# Reading a minibinder's interface with CwlK

The target is CwlK, a peptidoglycan L-alanyl-D-glutamate endopeptidase, or possibly one domain of it. The binding site spans helices, strands and loops, mixing charged side chains with hydrophobic ones.

Target sequence: MDKVTQDRIKLLHPKVRDEVSKIVNEANNLLTKHSQIRIVQGLRTIEEQNDLYAQGRTKQGKKVTNAKGGSSFHNYGLAVDFCLLIDDKEISWNMAKDYDEDGKADWTEVVEVFKKYGWEWGGNWSSIKDYPHFQKTFGYTWQKLLDKYNKSDFISGTKYVNI

Starting binder, a helical protein of 79 residues: NKERERQIVQLYNVMKRALGPDATDEDKKIALEIAKKIVEAIMKGDDDQLQKAMNELFRKFPDLNLGIVHRVVQAMKAQ

Computed backbone of the complex, before any changes:
């Protein structure tokens, strides 16, 4: 597991840190040749989310997301986005490539491990798909998590909501 | 054109924020040049040029939040 991925896992919600570490290690053992997981985004603050939402609305440019601050599971440390790290030198979002030459696309192997641990894949969404994205909701809607956030229902000494 | 310039500015601002307050003037200059390459690749529909530019960004700034950059790039491609 690369250092950047380790550091990003440490910033996730405490309830998922050990499980995401297990998923990454298991997937990397399946990706035996050339590729490994890189977590490219874990925790994203509500402020950061609102800044993304403003693009193509109150800020110029293209719209990047339809998710306001608080409406993304990234805002609670309950989501990750990944890419493939190839030979420790290159990154790839190529969903069809079989870098480890085992007859199965590496992206598909990663998705199967996350799903085995009960994570929801953004590639299965019926509307806007998000193929790098996984989340674990624990049965909460984002509206309920935001309500907890606004009421300061946090794990003591942190800004992670109690779930 | 104006649209090209808006996309370069948008992408550069995303990169600059991701680099953080400690980014040097040289870091910002490199980020801007790579943003231009990325937008040029998007406008040409040249996915090989785009992949090369994204990997240049990764090599220059290995710890950069490439997830945010990739999301912005995908939004620009969808146009």

All structures here are computed, and each change in binding reflects how a prediction rates the interface, not a measurement. Every variant is compared with the parent sequence, the best design up to that point. Substitutions always belong to the binder.

## Helix 1 and the opposite helices

Problem: What do Q10R in helix 1, M54R in helix 3, and R71L and A75I in helix 4 do together?

Solution: Predicted binding is much weaker, so the starting design remains the parent. Binder Q10 hydrogen-bonds to target Q55 and the K62 backbone; arginine gives up both for a bond to the K63 backbone. Binder R54 still touches target W93, but L71 has no steady partner and I75 only grazes target V64. No single substitution can be blamed.

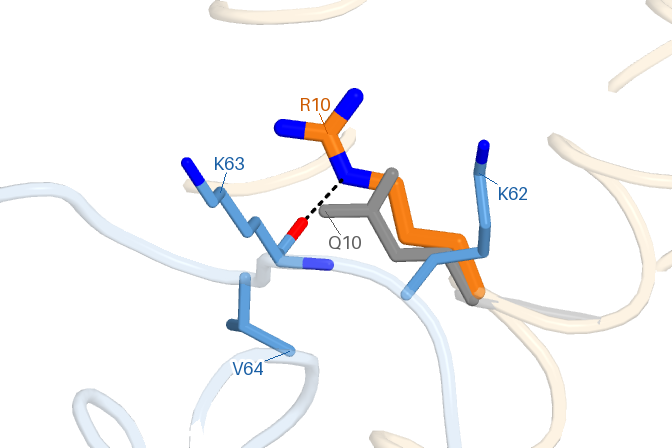
Q10R near target K62, K63 and V64, with the old binder laid onto the new pose, the old side chain gray, the new one orange and target residues blue. These views use one predicted model apiece and draw its polar contacts as dashes; the text follows the consensus of the predictions, so the two can differ.

Problem: How does R6I, in helix 1, fare alone?

Solution: It is favored by the calculation and enters the parent sequence. Arginine hardly reaches target Q60, whereas isoleucine rests against it. A compact hydrophobic group probably suits the nonpolar part of that glutamine better than a long, charged chain.

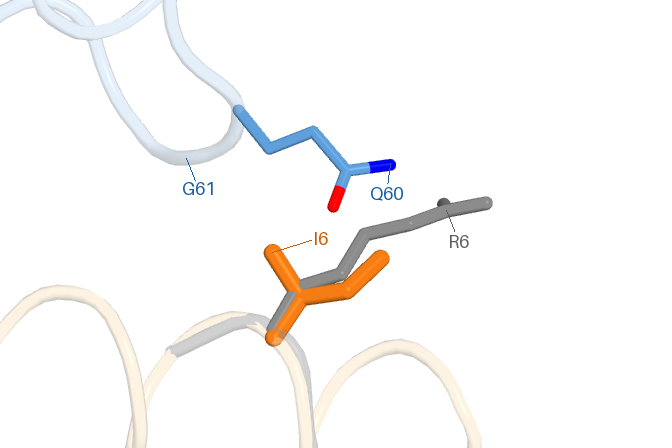
R6I near target Q60 and G61.

Problem: What follows from V14T and R17K in helix 1, K28L in helix 2 and R71L in helix 4?

Solution: The variant is predicted to bind better, and all four are carried forward. Binder K17 forms a salt bridge with target D51, while positions 14 and 28 have little or no contact before or after. L71 stays against target V64, shedding arginine's salt bridges to target D81 and D130 but also its like-charge encounter with R44. That trade may help, though nothing isolates it, and R71L also appeared in the earlier loss.

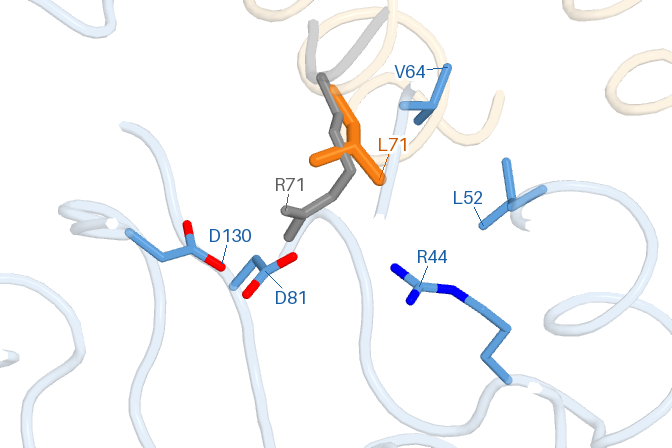
R71L among target R44, L52, V64, D81 and D130.

## Helix 3, helix 4 and the loop between them

Problem: How does the parent respond to N55Y in helix 3, P62N in the loop, and L66I and H70Y in helix 4?

Solution: The result is a large predicted loss, and the set is dropped. Binder Y55 lacks asparagine's hydrogen bond to the target I91 backbone, and Y70 lacks histidine's to target W93. N62 keeps the backbone bond to target R38 and I66 adds contact with W93, but the loop's bonds from L64 to target R8 and N65 to target Q41 disappear. These polar losses may add up.

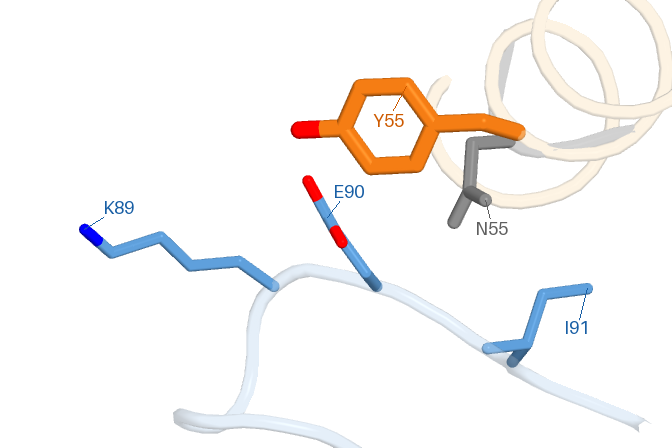
N55Y beside target K89, E90 and I91.

Problem: What about E3A in helix 1, L64I in the loop, and H70D and L71F in helix 4?

Solution: This variant comes out far behind in the prediction. Binder F71 reaches target L52, V64 and T65, and D70 still hydrogen-bonds to target W93. However, A3 loses the salt bridge to target K62, and binder residues 62 to 64 lose their backbone bonds to target R38 and R8. Extra packing seems not to compensate for a loosened loop.

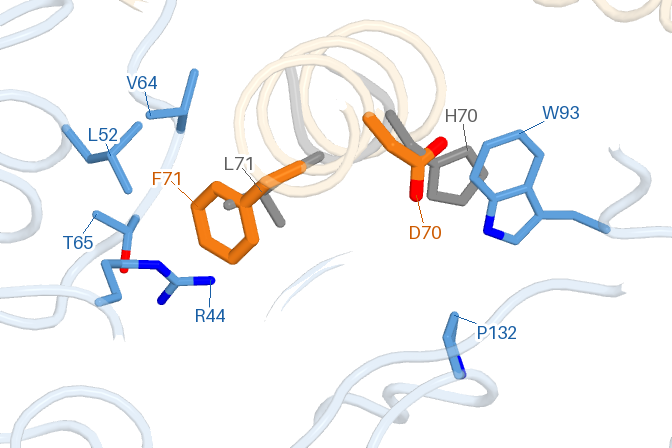
L71F and H70D near target R44, L52, V64, T65, W93 and P132.

Problem: Does N65R, in the loop, alter the prediction?

Solution: Predicted binding is about the same, so the parent stands. Asparagine's hydrogen bond to target Q41 gives way to a salt bridge with target E48, and binder G67 gains a backbone bond to target V40. The exchange appears to be even.

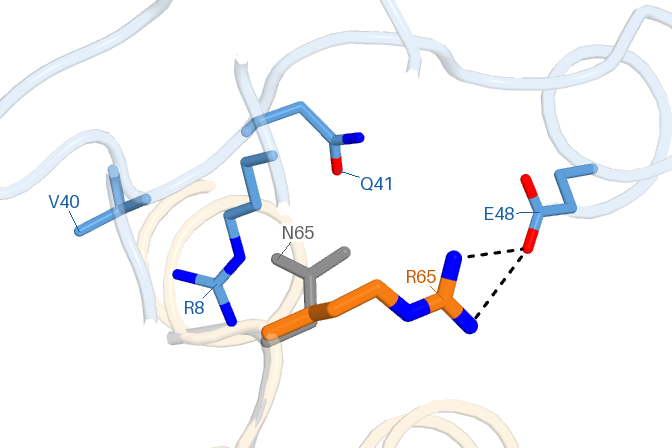
N65R near target R8, V40, Q41 and E48.

## Helix 1 and the loop after it

Problem: What is the effect of T24S, in the loop after helix 1?

Solution: The calculation is essentially indifferent, and T24 stays. Neither side chain contacts the target steadily, so losing a methyl group probably goes unnoticed.

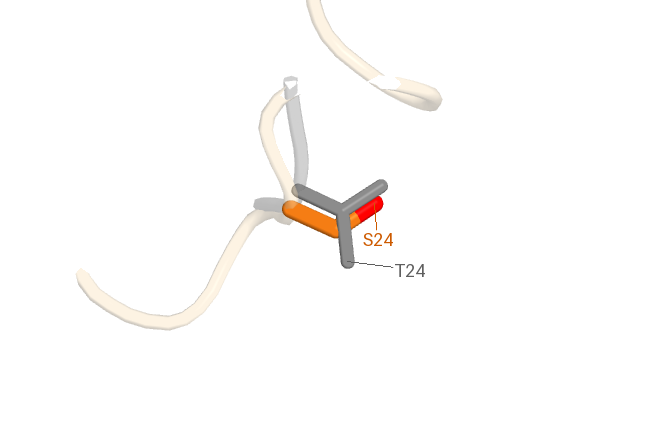
T24S, with no target residue close enough to be drawn.

Problem: How does K17V, in helix 1, compare?

Solution: It comes out level in the prediction and is not adopted. Short, uncharged valine loses the salt bridge to target D51 and scarcely reaches that residue. The ion pair seems dispensable, perhaps because water competes for both charges.

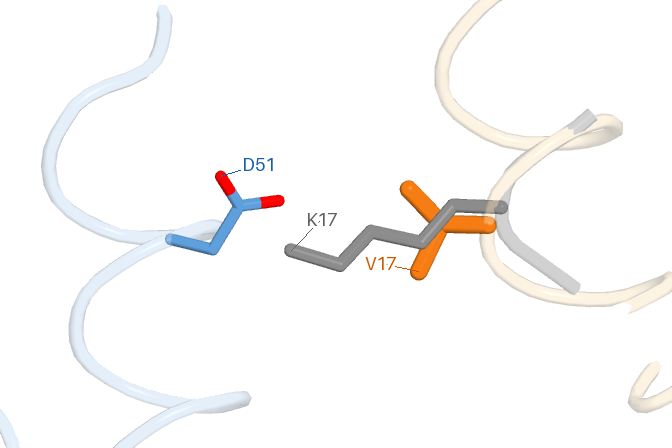
K17V beside target D51.

## The contacts along the target's strands

Problem: What happens with N65I, in the loop before helix 4?

Solution: Predicted binding is weaker, so N65 stays. Isoleucine touches target Q41 but cannot hydrogen-bond to it. Since arginine is tolerated without that bond, the position probably prefers a polar side chain, or dislikes branching close to the backbone.

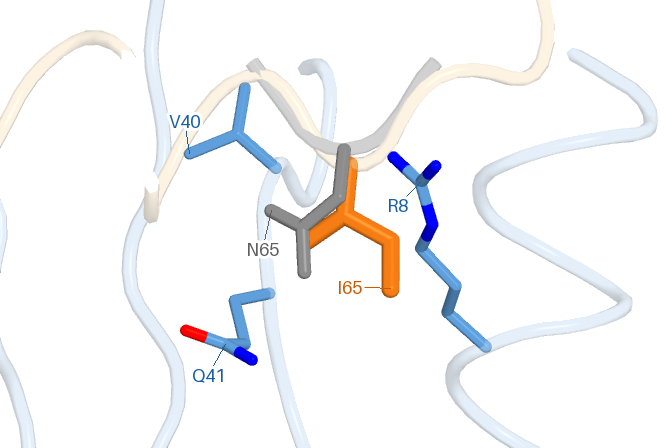
N65I near target R8, V40 and Q41.

Problem: Does F58Y, in helix 3, make a difference?

Solution: There is no appreciable predicted change, and F58 stays. Both rings lie against target L85, K89 and I91, with tyrosine touching D88 in place of E90. Binder Q51 and R59 gain bonds to the target backbone, without evident benefit.

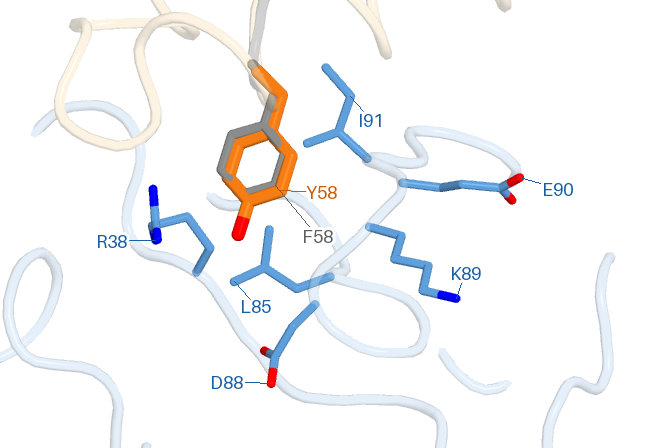
F58Y among target R38, L85, D88, K89, E90 and I91.

## Across both ends of the interface

Problem: What does E3A, in helix 1, do by itself?

Solution: Predicted binding holds steady, and the parent keeps E3. Alanine removes the salt bridge to target K62 at no apparent cost, so this substitution alone is unlikely to explain the earlier large loss.

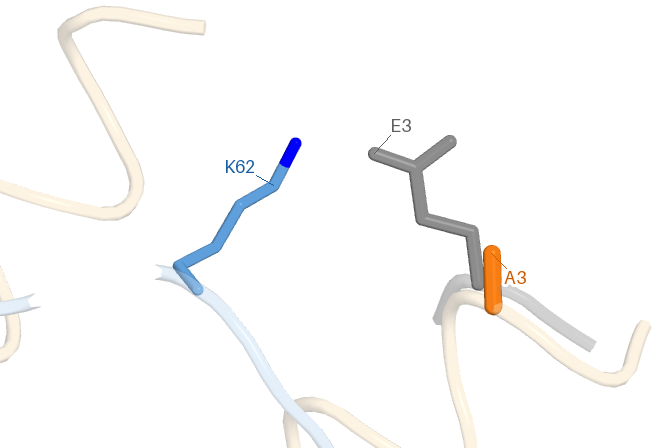
E3A beside target K62.

Problem: How do N55Y in helix 3, L64Y in the loop, and I68W and H70I in helix 4 fare?

Solution: They are strongly disfavored by the calculation and discarded. In the parent, these positions meet target I91, R8, L52 and W93, respectively. The variant cannot be placed reliably on the target, so its contacts are unknown; crowding by three new aromatic side chains is only a guess.

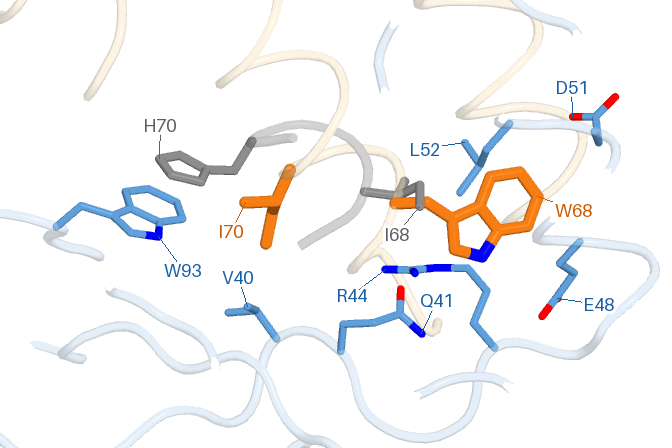
I68W and H70I near target Q41, R44, L52 and W93.

Problem: What comes of F58M, in helix 3?

Solution: It ties with the parent in the prediction and is not kept. Methionine covers the same target residues as phenylalanine, L85, K89, E90 and I91, suggesting that hydrophobic reach matters more than aromaticity. Binder P62 loses its backbone bond to target R38 without evident penalty.

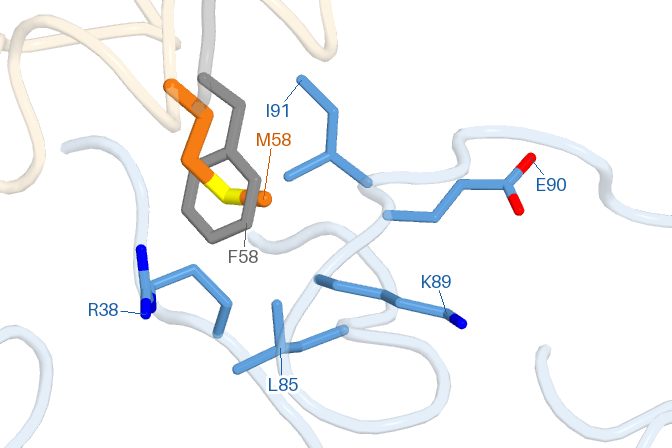
F58M among target R38, L85, K89, E90 and I91.

Problem: And M54Y, in the same helix?

Solution: Predicted binding barely moves, so M54 stays. Tyrosine retains methionine's contact with target W93 and adds I91, while binder L71 leaves target V64. There appears to be room for a ring, but no reward.

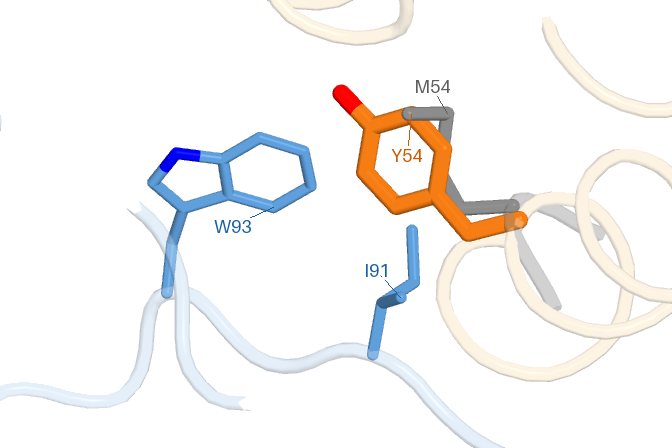
M54Y beside target I91 and W93.

Problem: What results from I6V in helix 1, R59K in helix 3, and H70Y and M76R in helix 4?

Solution: The variant is predicted to bind far worse and is set aside. Binder K59 gains a salt bridge to target E90, and position 76 remains marginal. The smaller V6 loses target Q60, and Y70 again lacks the hydrogen bond to target W93. Either loss could contribute.

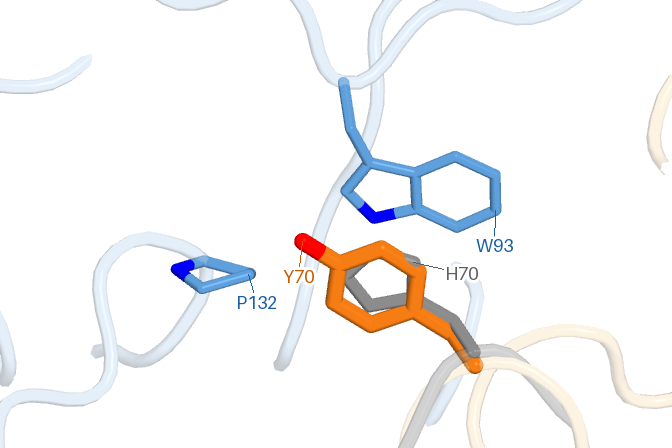
H70Y near target W93 and P132.

Problem: How do E3V and Q10D in helix 1 fare with L64F in the loop and the terminal Q79K?

Solution: A large predicted loss leaves the parent unchanged. Binder D10, shorter than glutamine, keeps its bond to the target K62 backbone but loses target Q55. F64 loses the backbone bond to target R8. V3 and K79 both lose contact with target K62, which K79 may repel.

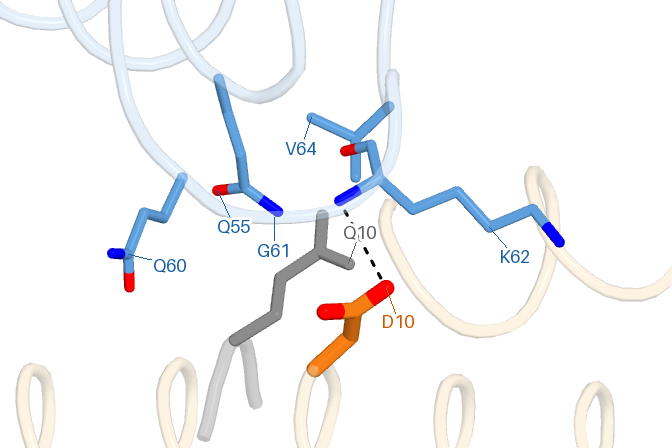
Q10D near target Q55, Q60, G61, K62 and V64.

## Helix 4 and its approach

Problem: What do F58I in helix 3, L64I in the loop, and L66E and L71W in helix 4 produce?

Solution: The variant comes out behind in the prediction and is dropped. Binder E66 trades contact with target I91 for salt bridges to R8 and R38, and W71 hydrogen-bonds to the target V64 backbone. But I58 retains only target I91, and although I64 keeps its backbone bond, binder P62 and D63 lose theirs. The new polar contacts apparently fail to offset these losses.

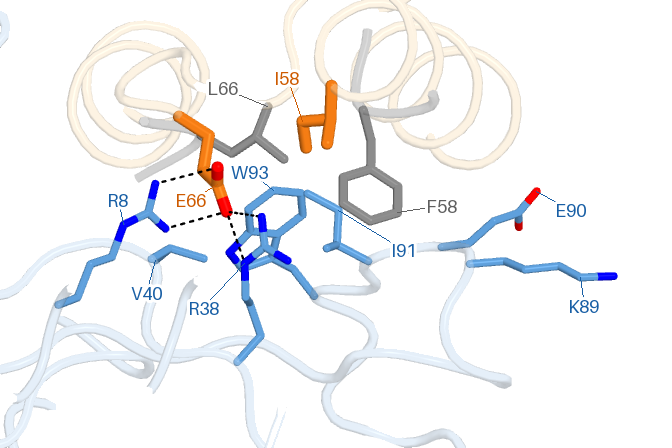
F58I and L66E near target R8, R38, V40, I91 and W93.

Problem: What does I68P do, early in helix 4?

Solution: It brings a predicted gain and joins the parent sequence. Isoleucine rests on target L52, whereas proline only brushes L52 and Q41. Binder Q51 gains a bond to the target I91 backbone and F58 reaches target R38, while N65 loses its hydrogen bond to target Q41 and L71 leaves V64. The contacts do not clearly explain the gain; proline may stiffen the helix's first turn.

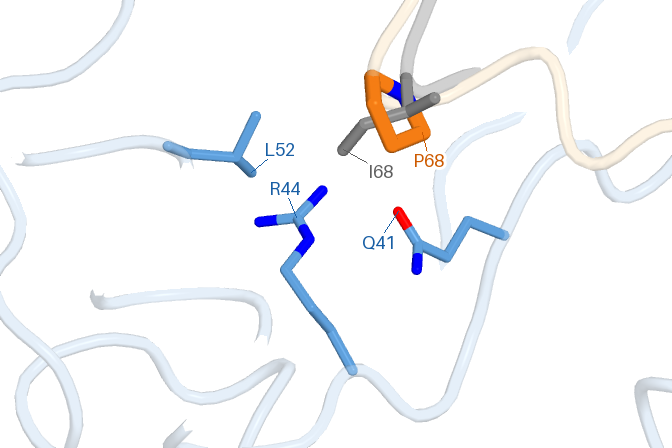
I68P near target Q41, R44 and L52.

## What the target wants

The best design carries R6I, V14T, R17K, K28L, I68P and R71L. Its predicted binding is far stronger than the starting design's, and its modelled interface is confident.

Final sequence: NKEREIQIVQLYNTMKKALGPDATDEDLKIALEIAKKIVEAIMKGDDDQLQKAMNELFRKFPDLNLGPVHLVVQAMKAQ

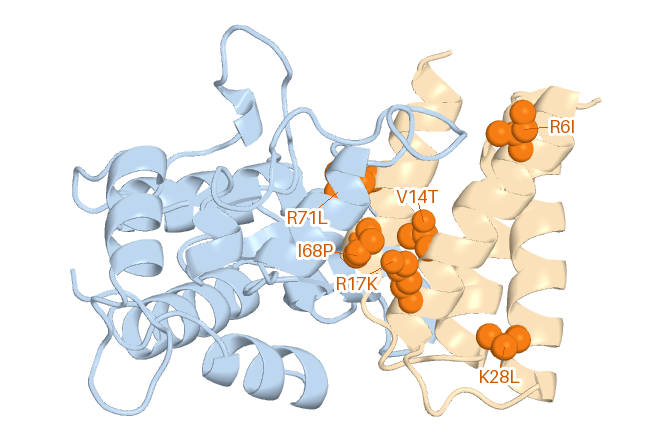
The final complex, with the target pale blue, the binder pale orange and side chains that differ from the start as orange spheres.

The predictions favor isoleucine at binder position 6, against target Q60, and proline at 68; these are the only gains traced to single substitutions. Position 58 accepts phenylalanine, tyrosine or methionine across target L85, K89 and I91, and position 54 accepts methionine or tyrosine against W93. Position 65 does better with asparagine or arginine than with isoleucine.

Evidence from combined substitutions, which is less certain, favors keeping binder Q10 at target Q55 and K62, N55 at the I91 backbone, H70 at W93, and the loop at 62 to 64 with its backbone facing R8 and R38. Avoid disturbing several of these together, especially with bulky aromatic residues. Salt bridges count for less than they might seem to: those from binder positions 3 and 17 can each be removed with little predicted change.